Antibody Fv variants against an archaeal ArnR1-like winged helix-turn-helix protein

An arginine projects from a helix of the target, an ArnR1-like winged helix-turn-helix domain-containing protein from Archaea. It has lysines for neighbours, and a short loop separates this basic patch from an exposed tyrosine. The binder is an antibody Fv modelled across both features.

Target sequence: MGEIEKDIARFILRKLVRHRIWMHKHTSIHNLPKCLPDYLKSKKEVRKVIEALLKDGFLLSKPTNYGLEVSLNIEKKKEIEKIIEGNSL

Starting design: VH: QVQLVQSGAEVKKPGASVKVSCKASGYISFNDFLNWMRQAPGQGLEWMGWIYLGGGYTKYADKFQGRVTFTLDTSISTAYMELSRLRSDDTAVYYCARASNSDDGLDYWGQGTLVTVSS VL: DVVMTQSPLSLPVTLGQPASISCRSSQSVKDLLDVDELHWYLQKPGQSPQLLIYKVSNRFSGVPDRFSGSGSGTDFTLKISRVEAEDVGVYYCMQDTDDPYTFGQGTKLEIK

The predicted pose of the binder on its target:
Amino acid sequence: MGEIEKDIARFILRKLVRHRIWMHKHTSIHNLPKCLPDYLKSKKEVRKVIEALLKDGFLLSKPTNYGLEVSLNIEKKKEIEKIIEGNSL
Amino acid sequence: QVQLVQSGAEVKKPGASVKVSCKASGYISFNDFLNWMRQAPGQGLEWMGWIYLGGGYTKYADKFQGRVTFTLDTSISTAYMELSRLRSDDTAVYYCARASNSDDGLDYWGQGTLVTVSS
Amino acid sequence: DVVMTQSPLSLPVTLGQPASISCRSSQSVKDLLDVDELHWYLQKPGQSPQLLIYKVSNRFSGVPDRFSGSGSGTDFTLKISRVEAEDVGVYYCMQDTDDPYTFGQGTKLEIK
Repeated sequence: MGEIEKDIARFILRKLVRHRIWMHKHTSIHNLPKCLPDYLKSKKEVRKVIEALLKDGFLLSKPTNYGLEVSLNIEKKKEIEKIIEGNSL
Repeated sequence: QVQLVQSGAEVKKPGASVKVSCKASGYISFNDFLNWMRQAPGQGLEWMGWIYLGGGYTKYADKFQGRVTFTLDTSISTAYMELSRLRSDDTAVYYCARASNSDDGLDYWGQGTLVTVSS
Repeated sequence: DVVMTQSPLSLPVTLGQPASISCRSSQSVKDLLDVDELHWYLQKPGQSPQLLIYKVSNRFSGVPDRFSGSGSGTDFTLKISRVEAEDVGVYYCMQDTDDPYTFGQGTKLEIK
């Protein structure tokens, strides 16, 4: 994951942890860019980050009639906390 | 509506470095990317990487990692591509091209900069 | 890397006749939103490439409606309904779903 993607991932994970979006509590993927500073609101890079977080199991997906929703995976809590603190890639 | 103007042709010896400029005019956003490609004589297009205009984040194709550097001078709306340790197979036309946050491909291209590497 | 394979590589066409160019990817070019990130460019002789079609089938501004694109997943086609002299050049497909971004080898369209 490149530098921009790591920064985007950190912001997204921090926001989800702060709002306690774990497991059964979900949010639309369209809400995730709202937590980013304007200079990081690249549509393409945000999609790449969400894909990587889903692939690596940090996020869980829930398809809905209105699009894809996501939540944090509690089984990855320690790894997520390390990423938010800037201690892991 | 957007125009990209590149610096002029360069002739270099093997082992040298080259720095190509790309000056943007028109509507440019913090969320746009400036991509760099090259095209060897009679050959196809090869992507080298991009620089993101918001914050100057970069991505380099693995083939060029360690030899290429992208930079910005926002005060004059100009991006730069520097390629070091040149060799004869780096002879190519180098292009800059924009990708907007609409994510609709490479919509505006510079005119190209021929870099010739010969002994 | 995603390999983009074009056919034919050389395409001689009589003026006013249709032309068709195939582009196949070694893996799906769909993004998270199920959008195929497949674009077509024309490089006229002595010029920079120019965008023709983005995301499979969307004509870029100023591109004549004789150009159309179709396909999904790994198999894509560019069509020109009636070739004109100004259509001469090399056509490239490109994917920007996965890093590195990759181009097809090019299809050289010539008037016969």

Binder residues are marked VH or VL, all others belong to the target, and numbering runs sequentially along each chain without an antibody scheme. Nothing here is measured in a laboratory: both structures and outcomes are computed. Each round is compared with the baseline, the best design up to that point.

Round 1 makes VH K59Y in CDR-H2, and predicted binding is sharply reduced. VH Lys59 only grazes Glu5, and the variant has no reliable placement on the target. Losing a positive charge near that glutamate may matter, but so light a contact hardly explains the drop.

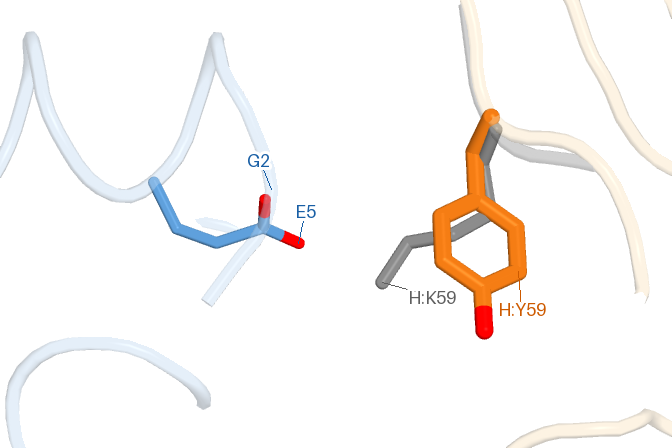
VH K59Y laid onto the earlier pose near Gly2 and Glu5, with the old side chain gray, the new one orange and target residues blue. Here and below, any dashes link polar atoms that lie close in one sampled model; the text follows the consensus of the predictions, so the two can differ.

In round 2, VH Y52L in CDR-H2 brings a large predicted loss. VH Tyr52 rests against Ile4, Tyr39 and Ser42 and hydrogen-bonds to the Tyr39 backbone. Leucine yields no dependable complex, plausibly because it has neither the broad ring nor the hydroxyl.

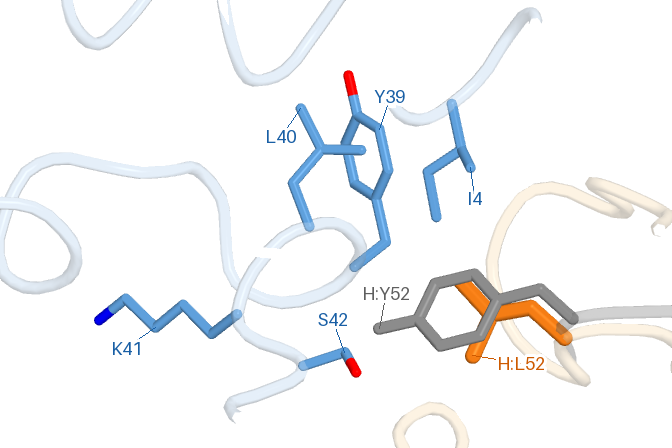
VH Y52L with Ile4 and Tyr39 through Ser42.

Round 3 tries VH N101H in CDR-H3, which the calculation strongly disfavors. VH Asn101 hydrogen-bonds to the backbone of Lys41 and Lys43, whereas the histidine variant cannot be placed with confidence. Backbone partners have little freedom to adjust, so a bulkier ring may miss the required geometry.

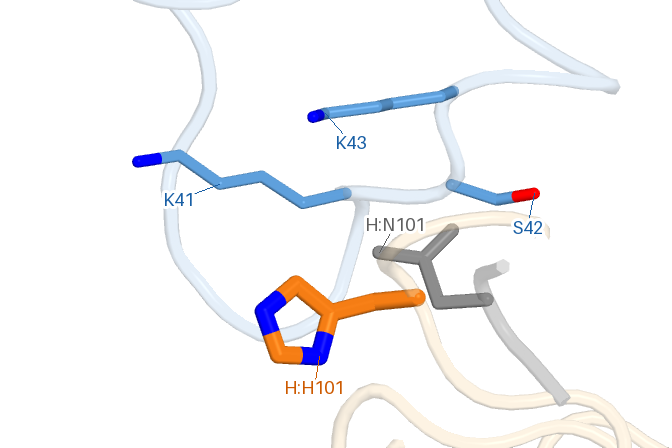
VH N101H beside Lys41, Ser42 and Lys43.

Round 4 pairs VL D96W with VL Y101I in CDR-L3, and the modelled interaction gets much weaker. Both original residues lie against Lys44, and VL Asp96 adds a salt bridge and a backbone hydrogen bond to it. No trustworthy pose remains. The lost charge is a likely factor, but neither mutation is isolated.

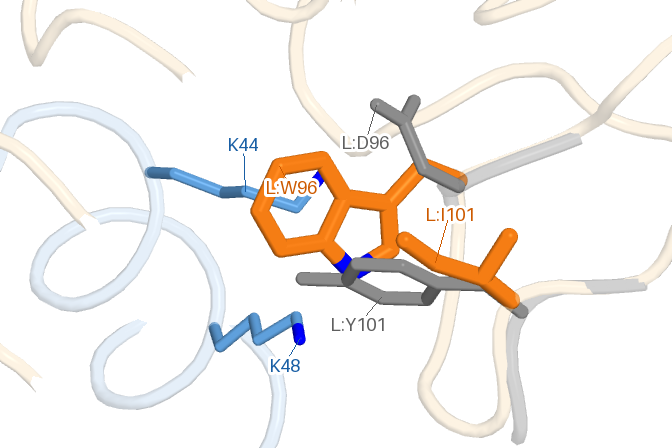
VL D96W and VL Y101I laid onto the earlier pose, with Lys44 and Lys48.

VH Y57W, in round 5, is predicted to be very damaging. This CDR-H2 tyrosine nestles among Glu3, Ile4, Asp7, Tyr39 and Leu40 and hydrogen-bonds to Asp7. Tryptophan leaves the pose uncertain, perhaps because it is wider and lacks the hydroxyl.

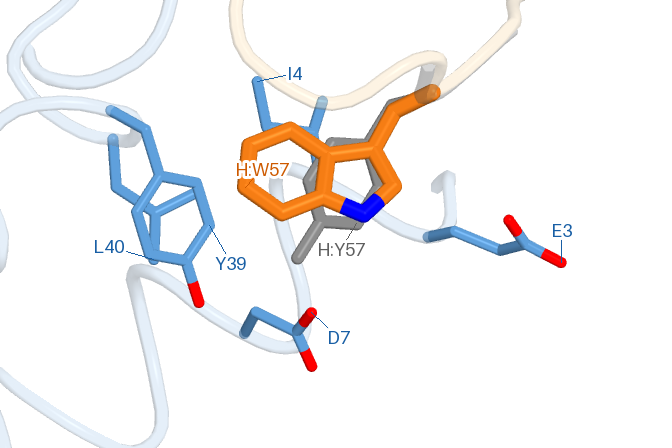
VH Y57W laid onto the earlier pose, with Glu3, Ile4, Asp7, Tyr39 and Leu40.

Round 6 introduces VL E37W in CDR-L1, and predicted binding falls steeply. VL Glu37 forms a salt bridge with Arg47, while the variant gives no convincing complex. The cause could be the missing charge or the added bulk.

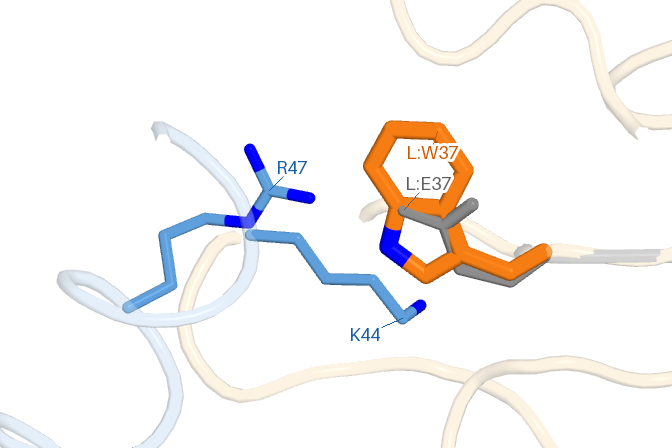
VL E37W laid onto the earlier pose near Lys44 and Arg47.

Round 7 makes VH F33K in CDR-H1, and predicted binding is improved. The phenylalanine lies against Ser42 and Glu45. Lysine keeps the Glu45 contact and adds a salt bridge to it, which suggests that this carboxylate prefers a countercharge to a nonpolar ring. The gain comes although Lys44 loses its salt bridge to VH Asp103 and its packing with VL Asp96 and VL Tyr101. VH Lys33 joins the baseline.

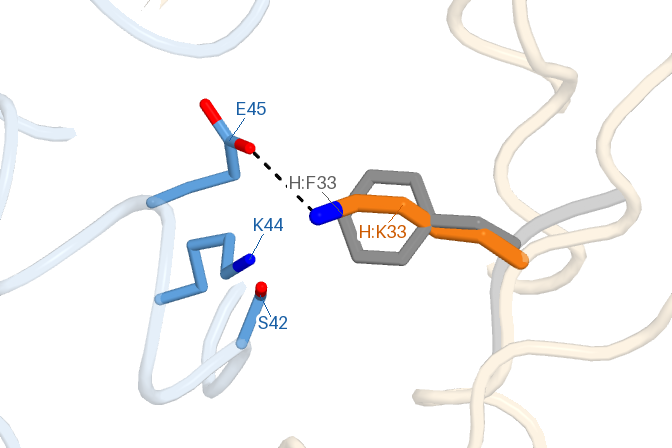
VH F33K with Ser42, Lys44 and Glu45.

In round 8, VH N31D in CDR-H1 is heavily disfavored by the calculation. VH Asn31, hydrogen-bonded to the Asp38 backbone at the start, only brushes Asp38 through Ser42 in this baseline. Aspartate gives no reliable pose, and since its size is nearly the same, repulsion from Asp38 is a reasonable inference.

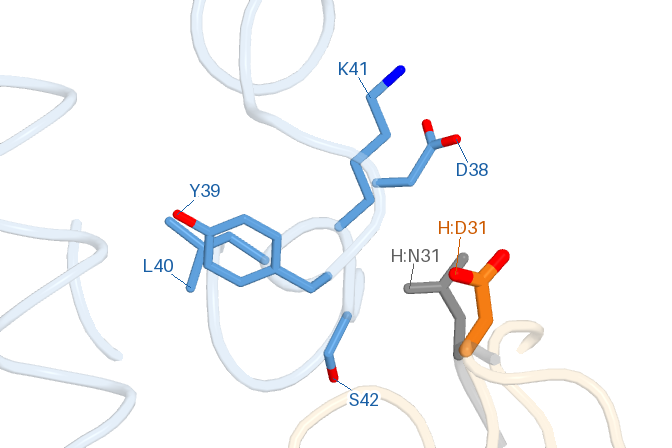
VH N31D alongside Asp38 through Ser42.

Round 9 combines VH G54N in CDR-H2 with VH S100D in CDR-H3, for a predicted loss. VH Asn54 presses on Tyr39, which glycine scarcely reaches, and neither residue at VH position 100 holds a steady contact. Elsewhere, VH Lys33 gains a hydrogen bond to Ser42 and VH Tyr57 loses its packing with Asp7. These contacts do not show which mutation is responsible.

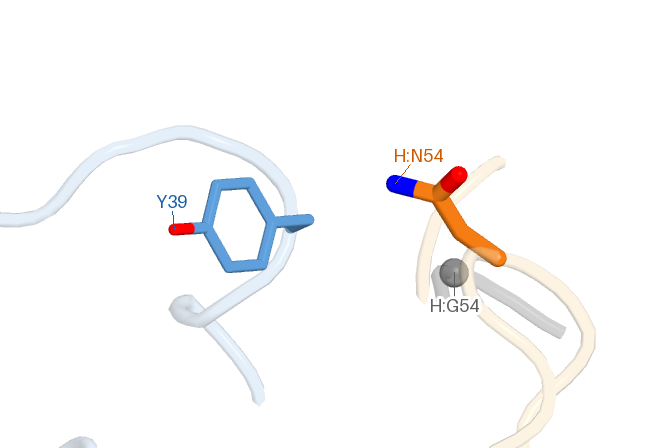
VH G54N next to Tyr39.

With VH N31Y and VH N101E in round 10, the modelled interaction gets weaker. VH Tyr31 lies against Asp38 and hydrogen-bonds to it, but VH Glu101 gives up the backbone bonds to Lys41 and Lys43. VH Tyr52 also loses its bond to Tyr39, VH Asp103 loses its bridge to Arg47, and VH Lys33 trades Glu45 packing for a Ser42 hydrogen bond. The losses seem to outweigh the additions, though the mutations cannot be judged separately.

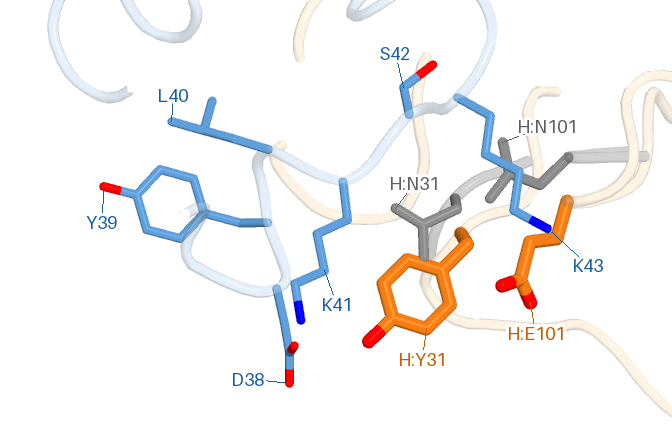
VH N31Y and VH N101E with Asp38 through Lys43.

Round 11 makes VL D31N and VL E37D in CDR-L1, and predicted binding is greatly reduced. In the baseline, both acids form salt bridges with Arg47, and VL Glu37 also reaches Lys44. The variant docks differently: VL Asn31 skims Met1, Lys6 and Asp56, while VL Asp37 pairs with Lys55 close to the like charge of Asp56. Weaker attraction to Arg47 may release the original pose.

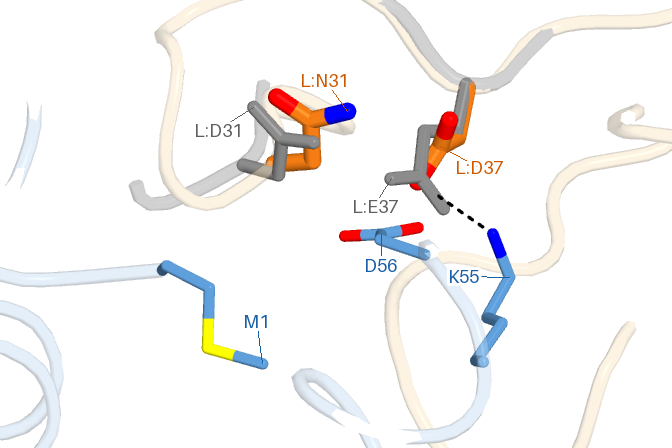
VL E37D and VL D31N with Met1, Lys55 and Asp56, the old binder laid onto the new pose.

Round 12 joins VH D103E in CDR-H3 to VL D31Y, and the predicted loss is large. Both aspartates pair with Arg47, and VH Asp103 also leans on Lys44. The variant settles into no clear pose. Lengthening one acid and removing the other probably disturbs the fit around the arginine, with the share of each unknown.

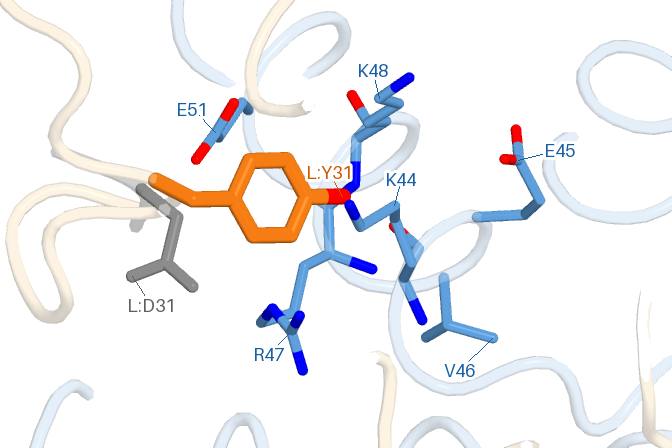
VL D31Y laid onto the earlier pose, with Lys44 through Lys48 and Glu51.

In round 13, VL D31Q with VL V56A is predicted to be severely damaging. Glutamine cannot keep the Arg47 salt bridge, and no credible complex emerges. VL Val56, in CDR-L2, has no lasting target contact, so the lost charge is the simpler explanation, although an effect within the antibody is possible.

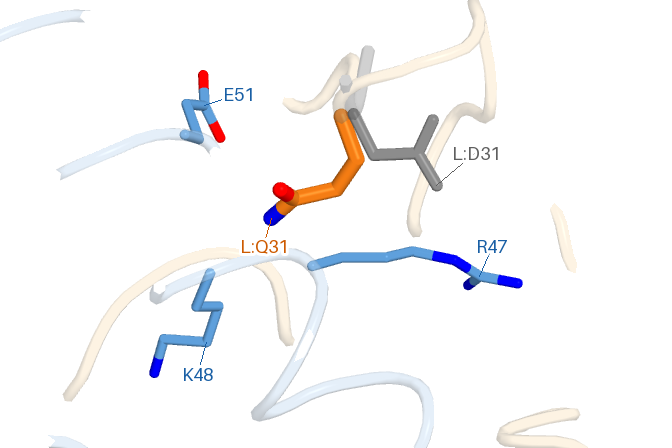
VL D31Q near Arg47, Lys48 and Glu51.

Round 14 repeats VH Y57W, now alongside VH Lys33, and the modelled interaction again gets far weaker. The tyrosine has the same packing and Asp7 hydrogen bond as before, and tryptophan again leaves the placement unresolved. The preference therefore appears local to this position.

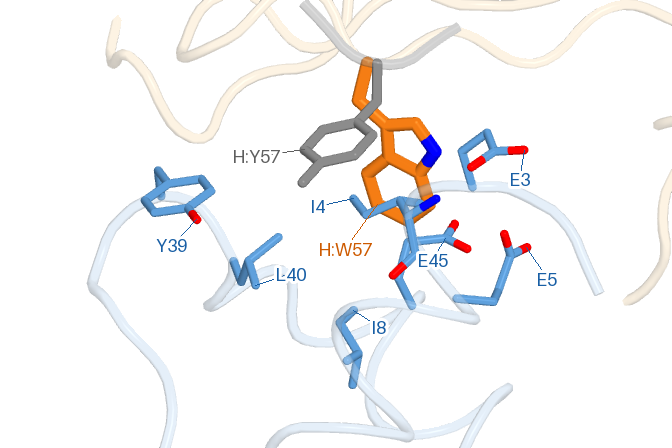
VH Y57W laid onto the earlier pose, with Glu3, Ile4, Glu5, Ile8, Tyr39, Leu40 and Glu45.

Round 15 makes VL E37D alone, and predicted binding is essentially unchanged, so the baseline keeps VL Glu37. The shorter acid loses the bridges to Lys44 and Arg47, which thus look dispensable. By inference, bulk is the likelier problem in round 6, and VL D31N, alone or in combination, is the likelier one in round 11.

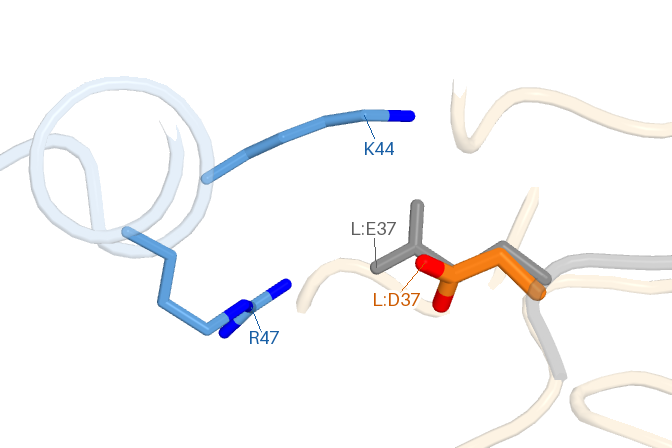
VL E37D with Lys44 and Arg47.

In round 16, VH G54A is favored by the calculation. Alanine sets a methyl group against Tyr39, where glycine makes only glancing contact. Asparagine also reaches Tyr39 in round 9, so that loss may reflect its size, its polarity or the accompanying mutation. VH Ala54 is carried forward.

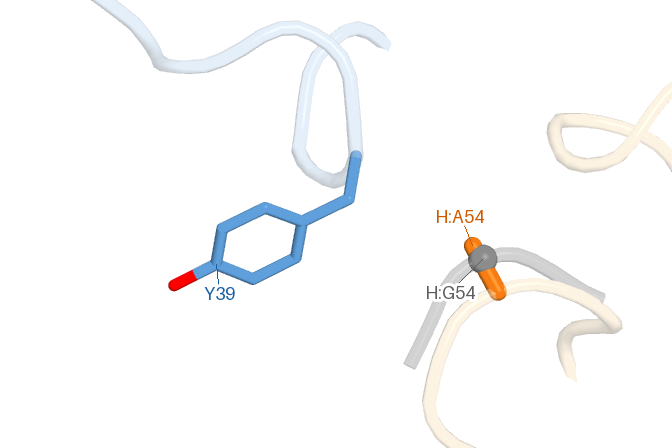
VH G54A next to Tyr39.

Round 17 combines VH L34I in CDR-H1 with VL L33E in CDR-L1, giving a predicted gain, and both enter the baseline. VL Leu33 lies against Arg47, whereas the glutamate rests on Ile29 and hydrogen-bonds to His30. VH Lys59 gains a salt bridge with Glu5, and VH Asp103 a hydrogen bond to the Lys44 backbone. VH position 34 has no steady target contact before or after, but an indirect effect is possible, so the credit belongs to the pair.

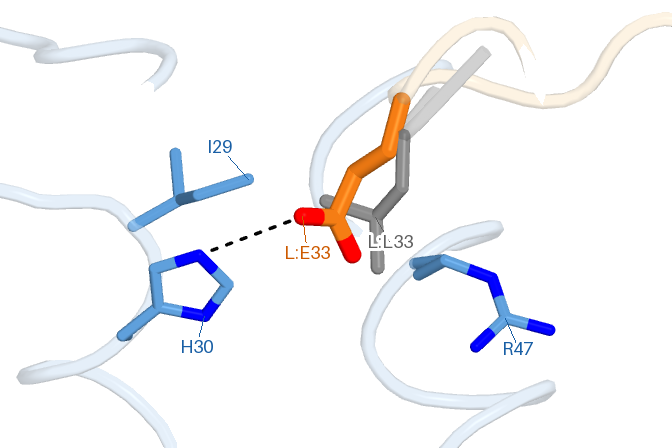
VL L33E with Ile29, His30 and Arg47.

The best design overall carries VH F33K, VH L34I, VH G54A and VL L33E. Its predicted binding is far better than that of the start, and its interface is modelled with confidence.

Final design: VH: QVQLVQSGAEVKKPGASVKVSCKASGYISFNDKINWMRQAPGQGLEWMGWIYLAGGYTKYADKFQGRVTFTLDTSISTAYMELSRLRSDDTAVYYCARASNSDDGLDYWGQGTLVTVSS VL: DVVMTQSPLSLPVTLGQPASISCRSSQSVKDLEDVDELHWYLQKPGQSPQLLIYKVSNRFSGVPDRFSGSGSGTDFTLKISRVEAEDVGVYYCMQDTDDPYTFGQGTKLEIK

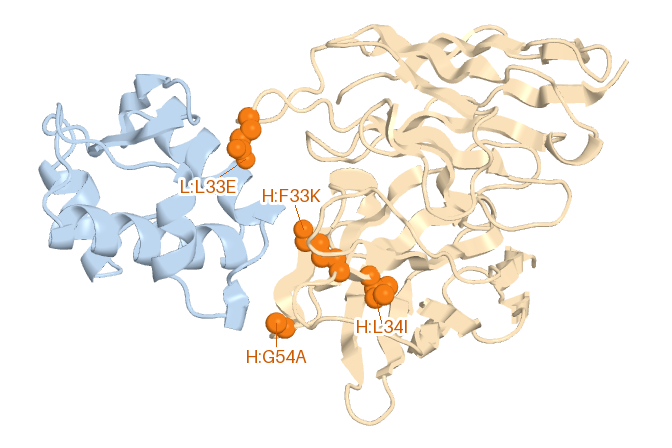
The whole final complex, with the target pale blue, the binder pale orange and side chains that differ from the start as orange spheres.

The predictions favor acids facing the target's basic helix: VL Asp31 and VH Asp103 at Arg47, VL Asp96 at Lys44 and the untested VL Asp99 at Lys48. VL position 37 accepts either acid. The target's Glu45 and Glu5 are best met by lysines at VH positions 33 and 59. Around Tyr39, the calculation prefers tyrosines at VH positions 52 and 57, which both pack and hydrogen-bond, and a small nonpolar alanine at 54. Compact, neutral asparagines at VH positions 31 and 101 suit the target backbone from Asp38 to Lys43. VL Leu32, never varied, covers Ile29, Ile50 and Leu68, and VL Glu33 at His30 is favored together with VH Ile34.

The predictions argue against tryptophan at VH position 57 or VL position 37, leucine at VH position 52, tyrosine at VH position 59, an acid at VH position 31 and larger side chains at VH position 101. Every variant that removes the charge of VL Asp31 or VL Asp96 is also strongly disfavored, though each carries a second mutation.